Mutating a minibinder against a Rotaria pentatricopeptide repeat-containing protein

The binder covered a mostly helical, largely hydrophobic surface near the C-terminal end of its target, a sequence from a Rotaria pentatricopeptide repeat-containing protein. Structures and binding effects here were model predictions, and experiments might show otherwise.

Target sequence: MSEEALDLFEQMHLNLNNITYSIVFNACAQLANDRAMKIGKQLLDEMPNNYRNDNTVLNSAIHMLMKFGDVQGAERIFNLIKKKDIITYGAMMKGNFY

Starting binder, 84 residues: MSRRKRRRAFRYLREFLAAQDIDGPLASVIRERVERAFDRAENTGDPGETLADILDELLEELLEIARRRRRRRRRRRRRRRRRR

The binder's first helix lay against target F78, I86, Y89, M92, M93, N96 and F97. Its third helix met target I86, G90, K94 and F97, and its second contributed F38. Every mutation was made in the binder, on the running best, and judged against that design.

The model suggested that A9->Q hindered recognition of the target. In the first helix, A9 had rested against target F97, and with glutamine no reliable binding arrangement emerged. A polar amide probably suited that aromatic neighbour poorly.

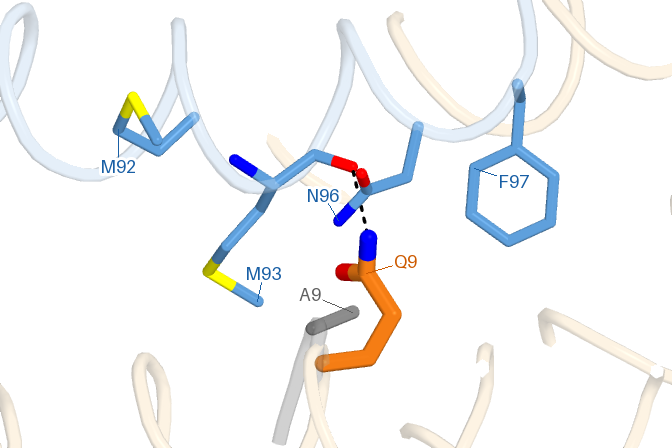
Binder A9->Q beside target M92, M93, N96 and F97, with the old side chain gray, the new one orange and target residues blue. Only one of the repeated predictions is pictured each time, with dashes for its possible hydrogen bonds; the description keeps to bonds found in a majority of the models.

With R76->A, predicted binding stayed about where it was. Neither side chain made lasting contact with the target from this spot far along the third helix. The starting design remained the running best.

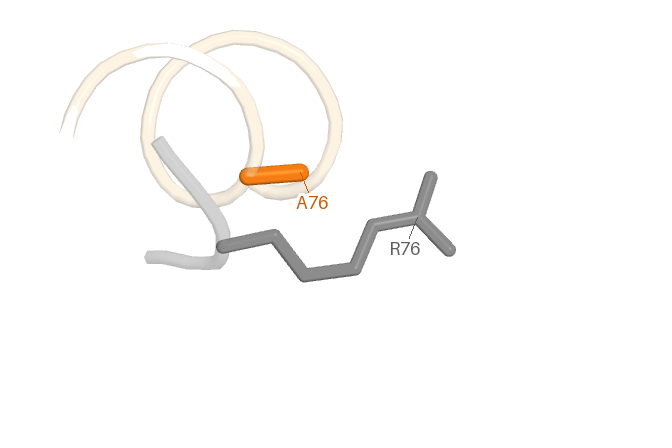
Binder R76->A, with no target residue near enough to draw.

For F16->L, the predicted verdict was an improved binder. Leucine kept the first-helix contacts that phenylalanine had made with target I86 and Y89. The smaller aliphatic group may have fitted more comfortably, though the unchanged contacts did not explain the gain. This became the running best.

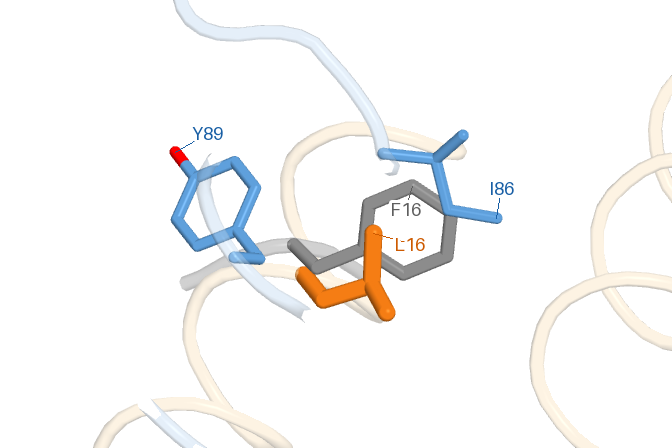
Binder F16->L beside target I86 and Y89.

Modelling indicated that L59->H hindered recognition. From the third helix, L59 had covered target I86 and G90, whereas the mutant could not be placed with confidence. Glycine leaves a shallow hollow on a helix, which leucine plausibly filled better than a polar ring.

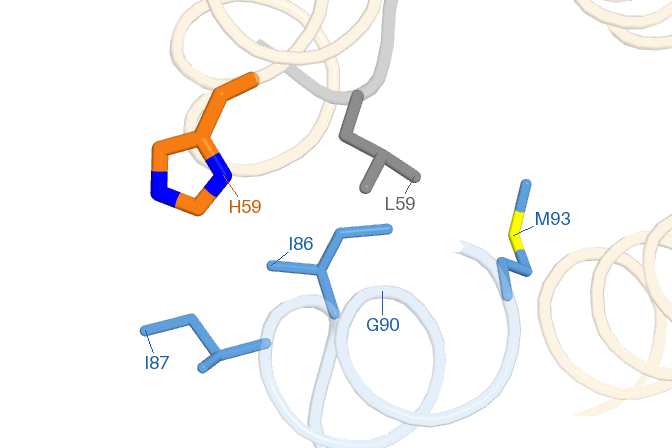
Binder L59->H beside target I86, I87, G90 and M93.

When L16->V and L59->N were combined, predicted binding fell sharply. Binder L16 had touched target I86 and Y89, and L59 target I86 and G90, but now no convincing complex formed. Shortening one leucine and making the other polar probably stripped hydrophobic cover from this patch, though their effects could not be separated.

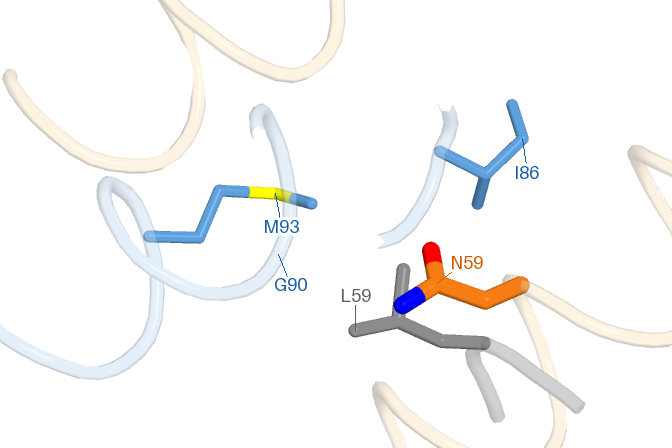
Binder L59->N beside target I86, G90 and M93.

The mutant carrying M1->L and Y12->L was computed to be an improved binder. Position 1, in a loop, lost its contact with target F97, while position 12 shifted from target F78 and M92 to M92 and M93. Binder L55 gained target F97, and L59 exchanged target I86 for K94. Leucine may have nestled better against the methionines, but neither mutation was tested alone. Both were carried forward.

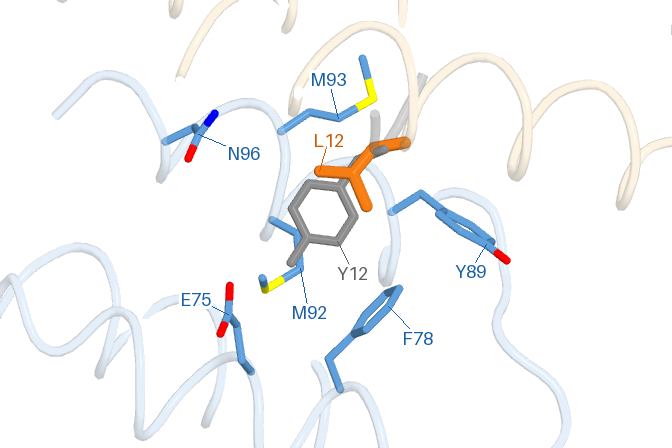
Binder Y12->L beside target F78, Y89, M92 and M93.

The model suggested that L12->M with Q20->N greatly hindered recognition. Binder L12 had lain against target M92 and M93, and Q20, also in the first helix, against target I86. The mutant had no dependable placement. Methionine's flexibility or asparagine's shorter reach could have been responsible.

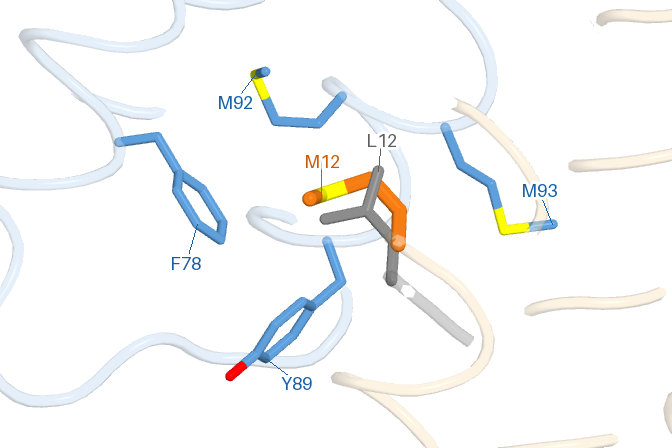
Binder L12->M beside target F78, Y89, M92 and M93.

With Q20->E and R78->G, predicted binding hardly moved. Glutamate retained glutamine's contact with target I86, hinting that length mattered more than charge there. Binder position 78, in the third helix, had no stable target contact before or after. Neither mutation was kept.

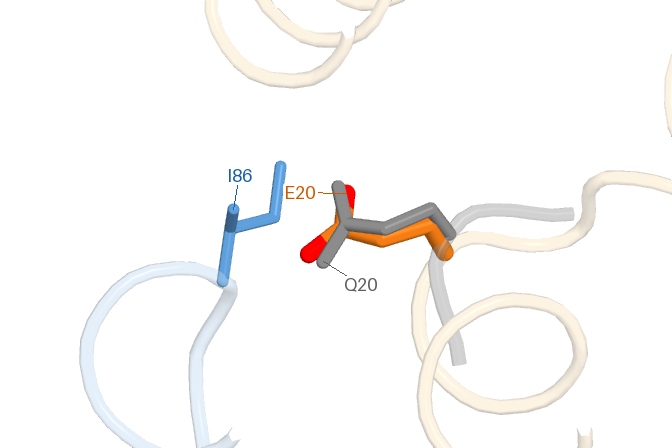
Binder Q20->E beside target I86.

For E15->L, the predicted verdict was a severely impaired binder. In the first helix, E15 had leaned on target Y89, and leucine left the binder without a well-defined position. Although leucine can pack against tyrosine, this site may have needed a polar tip facing water.

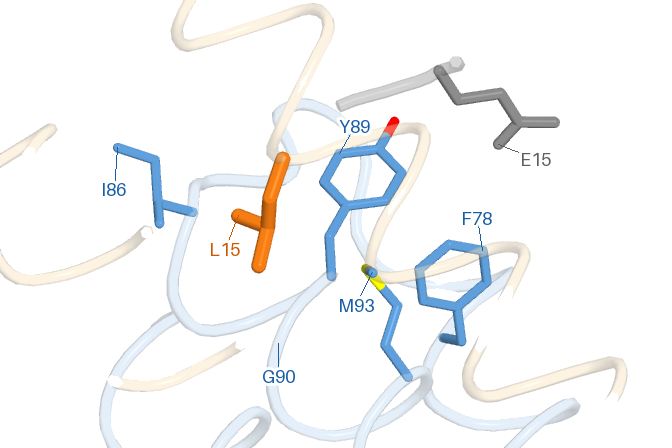
Binder E15->L, laid onto the earlier design's pose, near target F78, I86 and Y89.

Modelling indicated that A9->I with V29->D greatly enhanced recognition. Isoleucine kept alanine's contact with target F97 and added N96, while position 29, in the second helix, had no persistent target contact either way. Binder K5 stopped packing against target F97, and L13 against target M93. Fuller hydrophobic packing at position 9 was the likelier cause, and would fit glutamine's poor showing, but it was not isolated. Both mutations entered the running best.

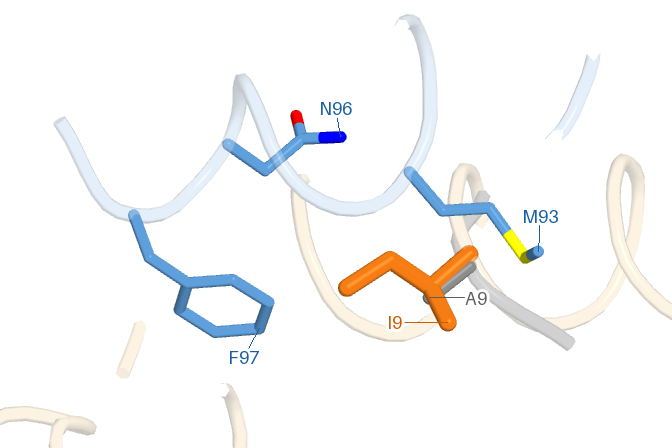
Binder A9->I beside target M93, N96 and F97.

With L13->W, predicted binding dropped steeply. This first-helix leucine had only grazed target M93. Tryptophan packed against it, but binder R8 lost its salt bridge to target E75, L55 lost target M93, and L59 lost target K94. The bulky ring seemed to gain its contact by displacing others.

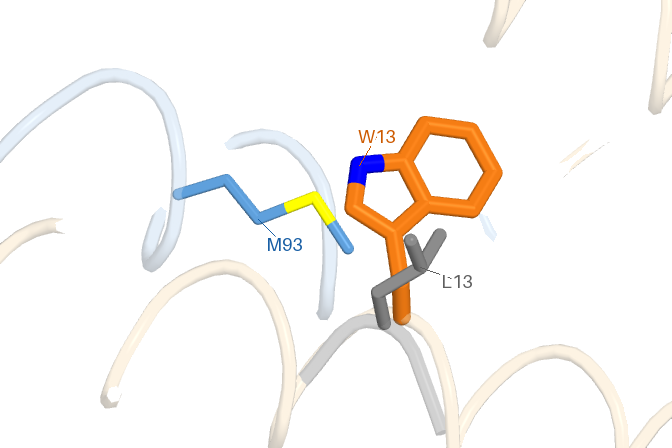
Binder L13->W beside target M93.

The mutant carrying R8->Q and E15->Q was computed to be a roughly equivalent binder. In the first helix, R8 had formed a salt bridge with target E75 and a hydrogen bond with N96, whereas Q8 merely brushed both. Binder Q15 still met target Y89, suggesting that a polar residue sufficed there without a charge. The running best was unchanged.

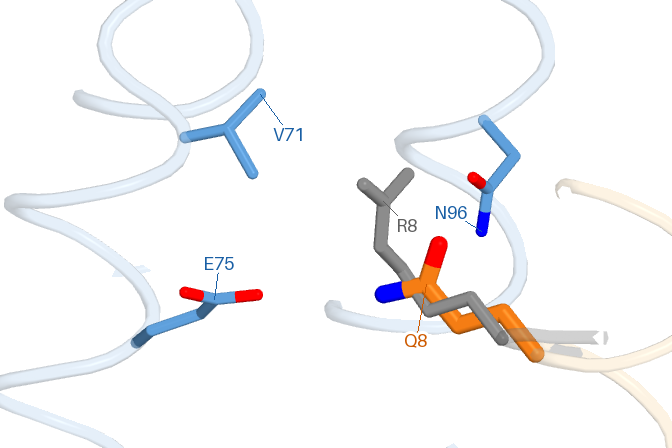
Binder R8->Q beside target V71, E75 and N96.

The model suggested that K5->E with L13->F strongly hindered recognition. First-helix K5 had hydrogen-bonded to the backbone of target N96, and L13 had skimmed target M93. No trustworthy complex emerged for the mutant. Glutamate could not donate that bond, and phenylalanine may have crowded the interface, so either could have contributed.

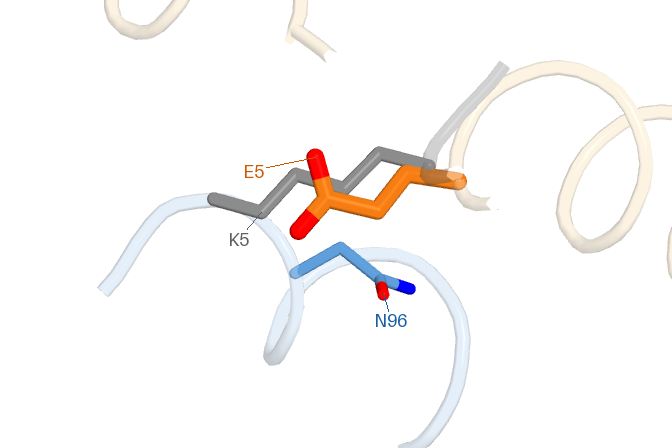
Binder K5->E beside target N96.

With R8->H, predicted binding stayed roughly put, and the mutation was not kept. Arginine's bonds to target E75 and N96 gave way to glancing contacts with those residues and M92. Those bonds again appeared dispensable, perhaps because water competed for them.

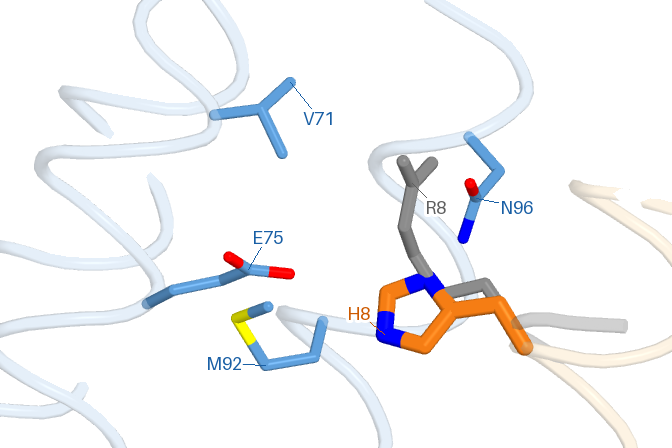
Binder R8->H beside target V71, E75, M92 and N96.

For I9->D with L12->Q, the predicted verdict was a badly impaired binder. Binder I9 had packed against target N96 and F97, and L12 by then against target F78, Y89, M92 and M93. The mutant found no reliable fit, probably because burying a charge and an amide there was costly, although each one's share was unknown.

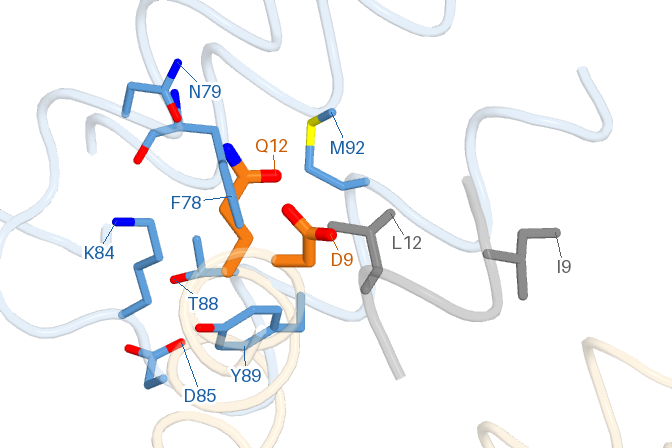
Binder L12->Q and I9->D, laid onto the earlier design's pose, near target F78, T88, Y89 and M92.

Modelling indicated that L62->N greatly hindered recognition. This third-helix leucine had covered target I86, and asparagine made no lasting contact. Binder Q20 also lost target I86, and L59 lost target G90 and K94, suggesting that L62 helped seat this end of the interface.

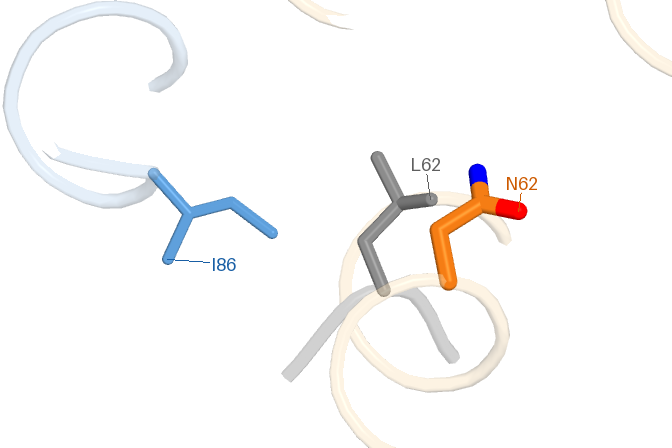
Binder L62->N beside target I86.

With L62->I, predicted binding went down sharply. Isoleucine scarcely reached target I86, while binder L59 gained that residue and lost target K94. Hydrophobicity alone was apparently insufficient, and leucine's branching farther from the backbone may have supplied the necessary shape.

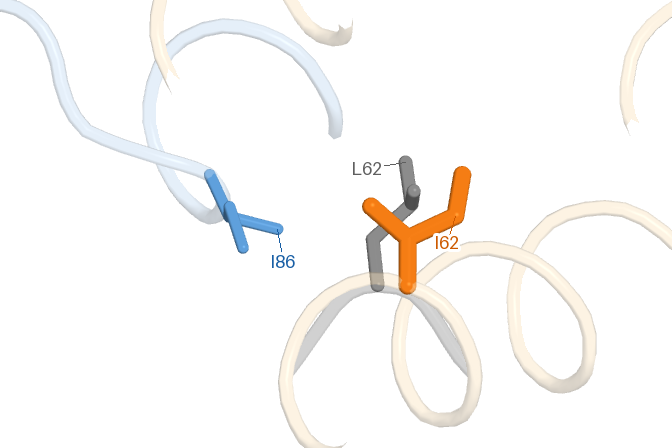
Binder L62->I beside target I86.

The T50->R mutant was computed to be an essentially equivalent binder. Neither residue engaged the target steadily from this third-helix position, so the added charge presumably had no partner there. It was not carried forward.

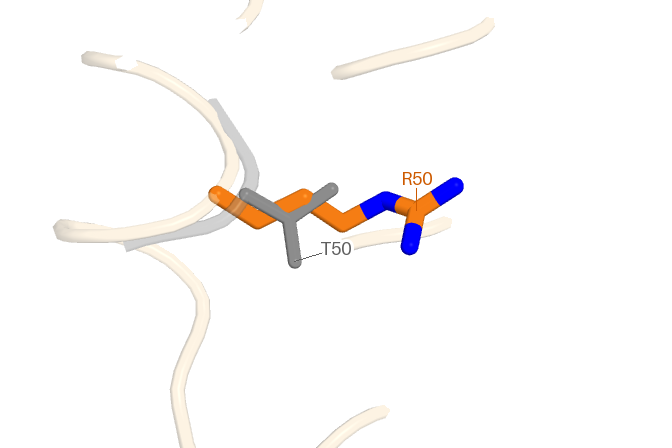
Binder T50->R, with no target residue near enough to draw.

The model suggested that A52->R enhanced recognition. In the third helix, alanine had touched target F97. Arginine kept that contact, hydrogen-bonded to the same residue's backbone and reached target Y98, although binder R8 lost its salt bridge to target E75. A long side chain with a donor tip plausibly suited these aromatic residues and their accessible backbone. The mutation was kept.

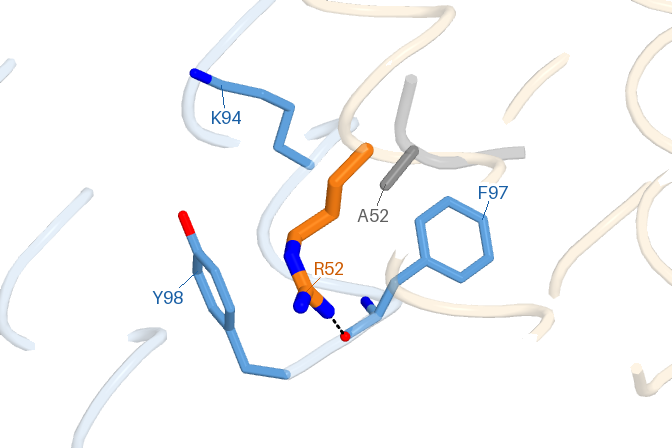
Binder A52->R beside target K94, F97 and Y98.

The overall best design carried M1->L, A9->I, Y12->L, F16->L, V29->D and A52->R. It was predicted to bind far better than the start, with a confidently modelled interface.

Final sequence: LSRRKRRRIFRLLRELLAAQDIDGPLASDIRERVERAFDRAENTGDPGETLRDILDELLEELLEIARRRRRRRRRRRRRRRRRR

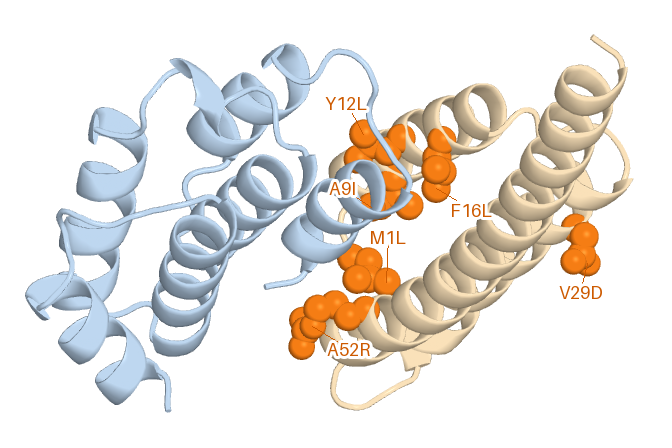
The final complex, with the target pale blue, the binder pale orange and side chains differing from the start as orange spheres.

Overall, the predictions favored aliphatic side chains along the target's hydrophobic surface: binder I9 against target M93, N96 and F97, L12 against target F78, M92 and M93, L16 against target I86 and Y89, L59 over target G90, and L62 against target I86. Binder F38, L51, L55 and L63 added packing and D56 paired with target K94, but these were never varied. Around that core, the predictions favored a polar residue at binder position 15 and arginine at 52 beside target F97 and Y98, while tolerating glutamine or histidine at binder position 8. They argued against polar replacements at binder positions 9, 59 and 62, large aromatic rings at 13, leucine at 15, and even isoleucine at 62.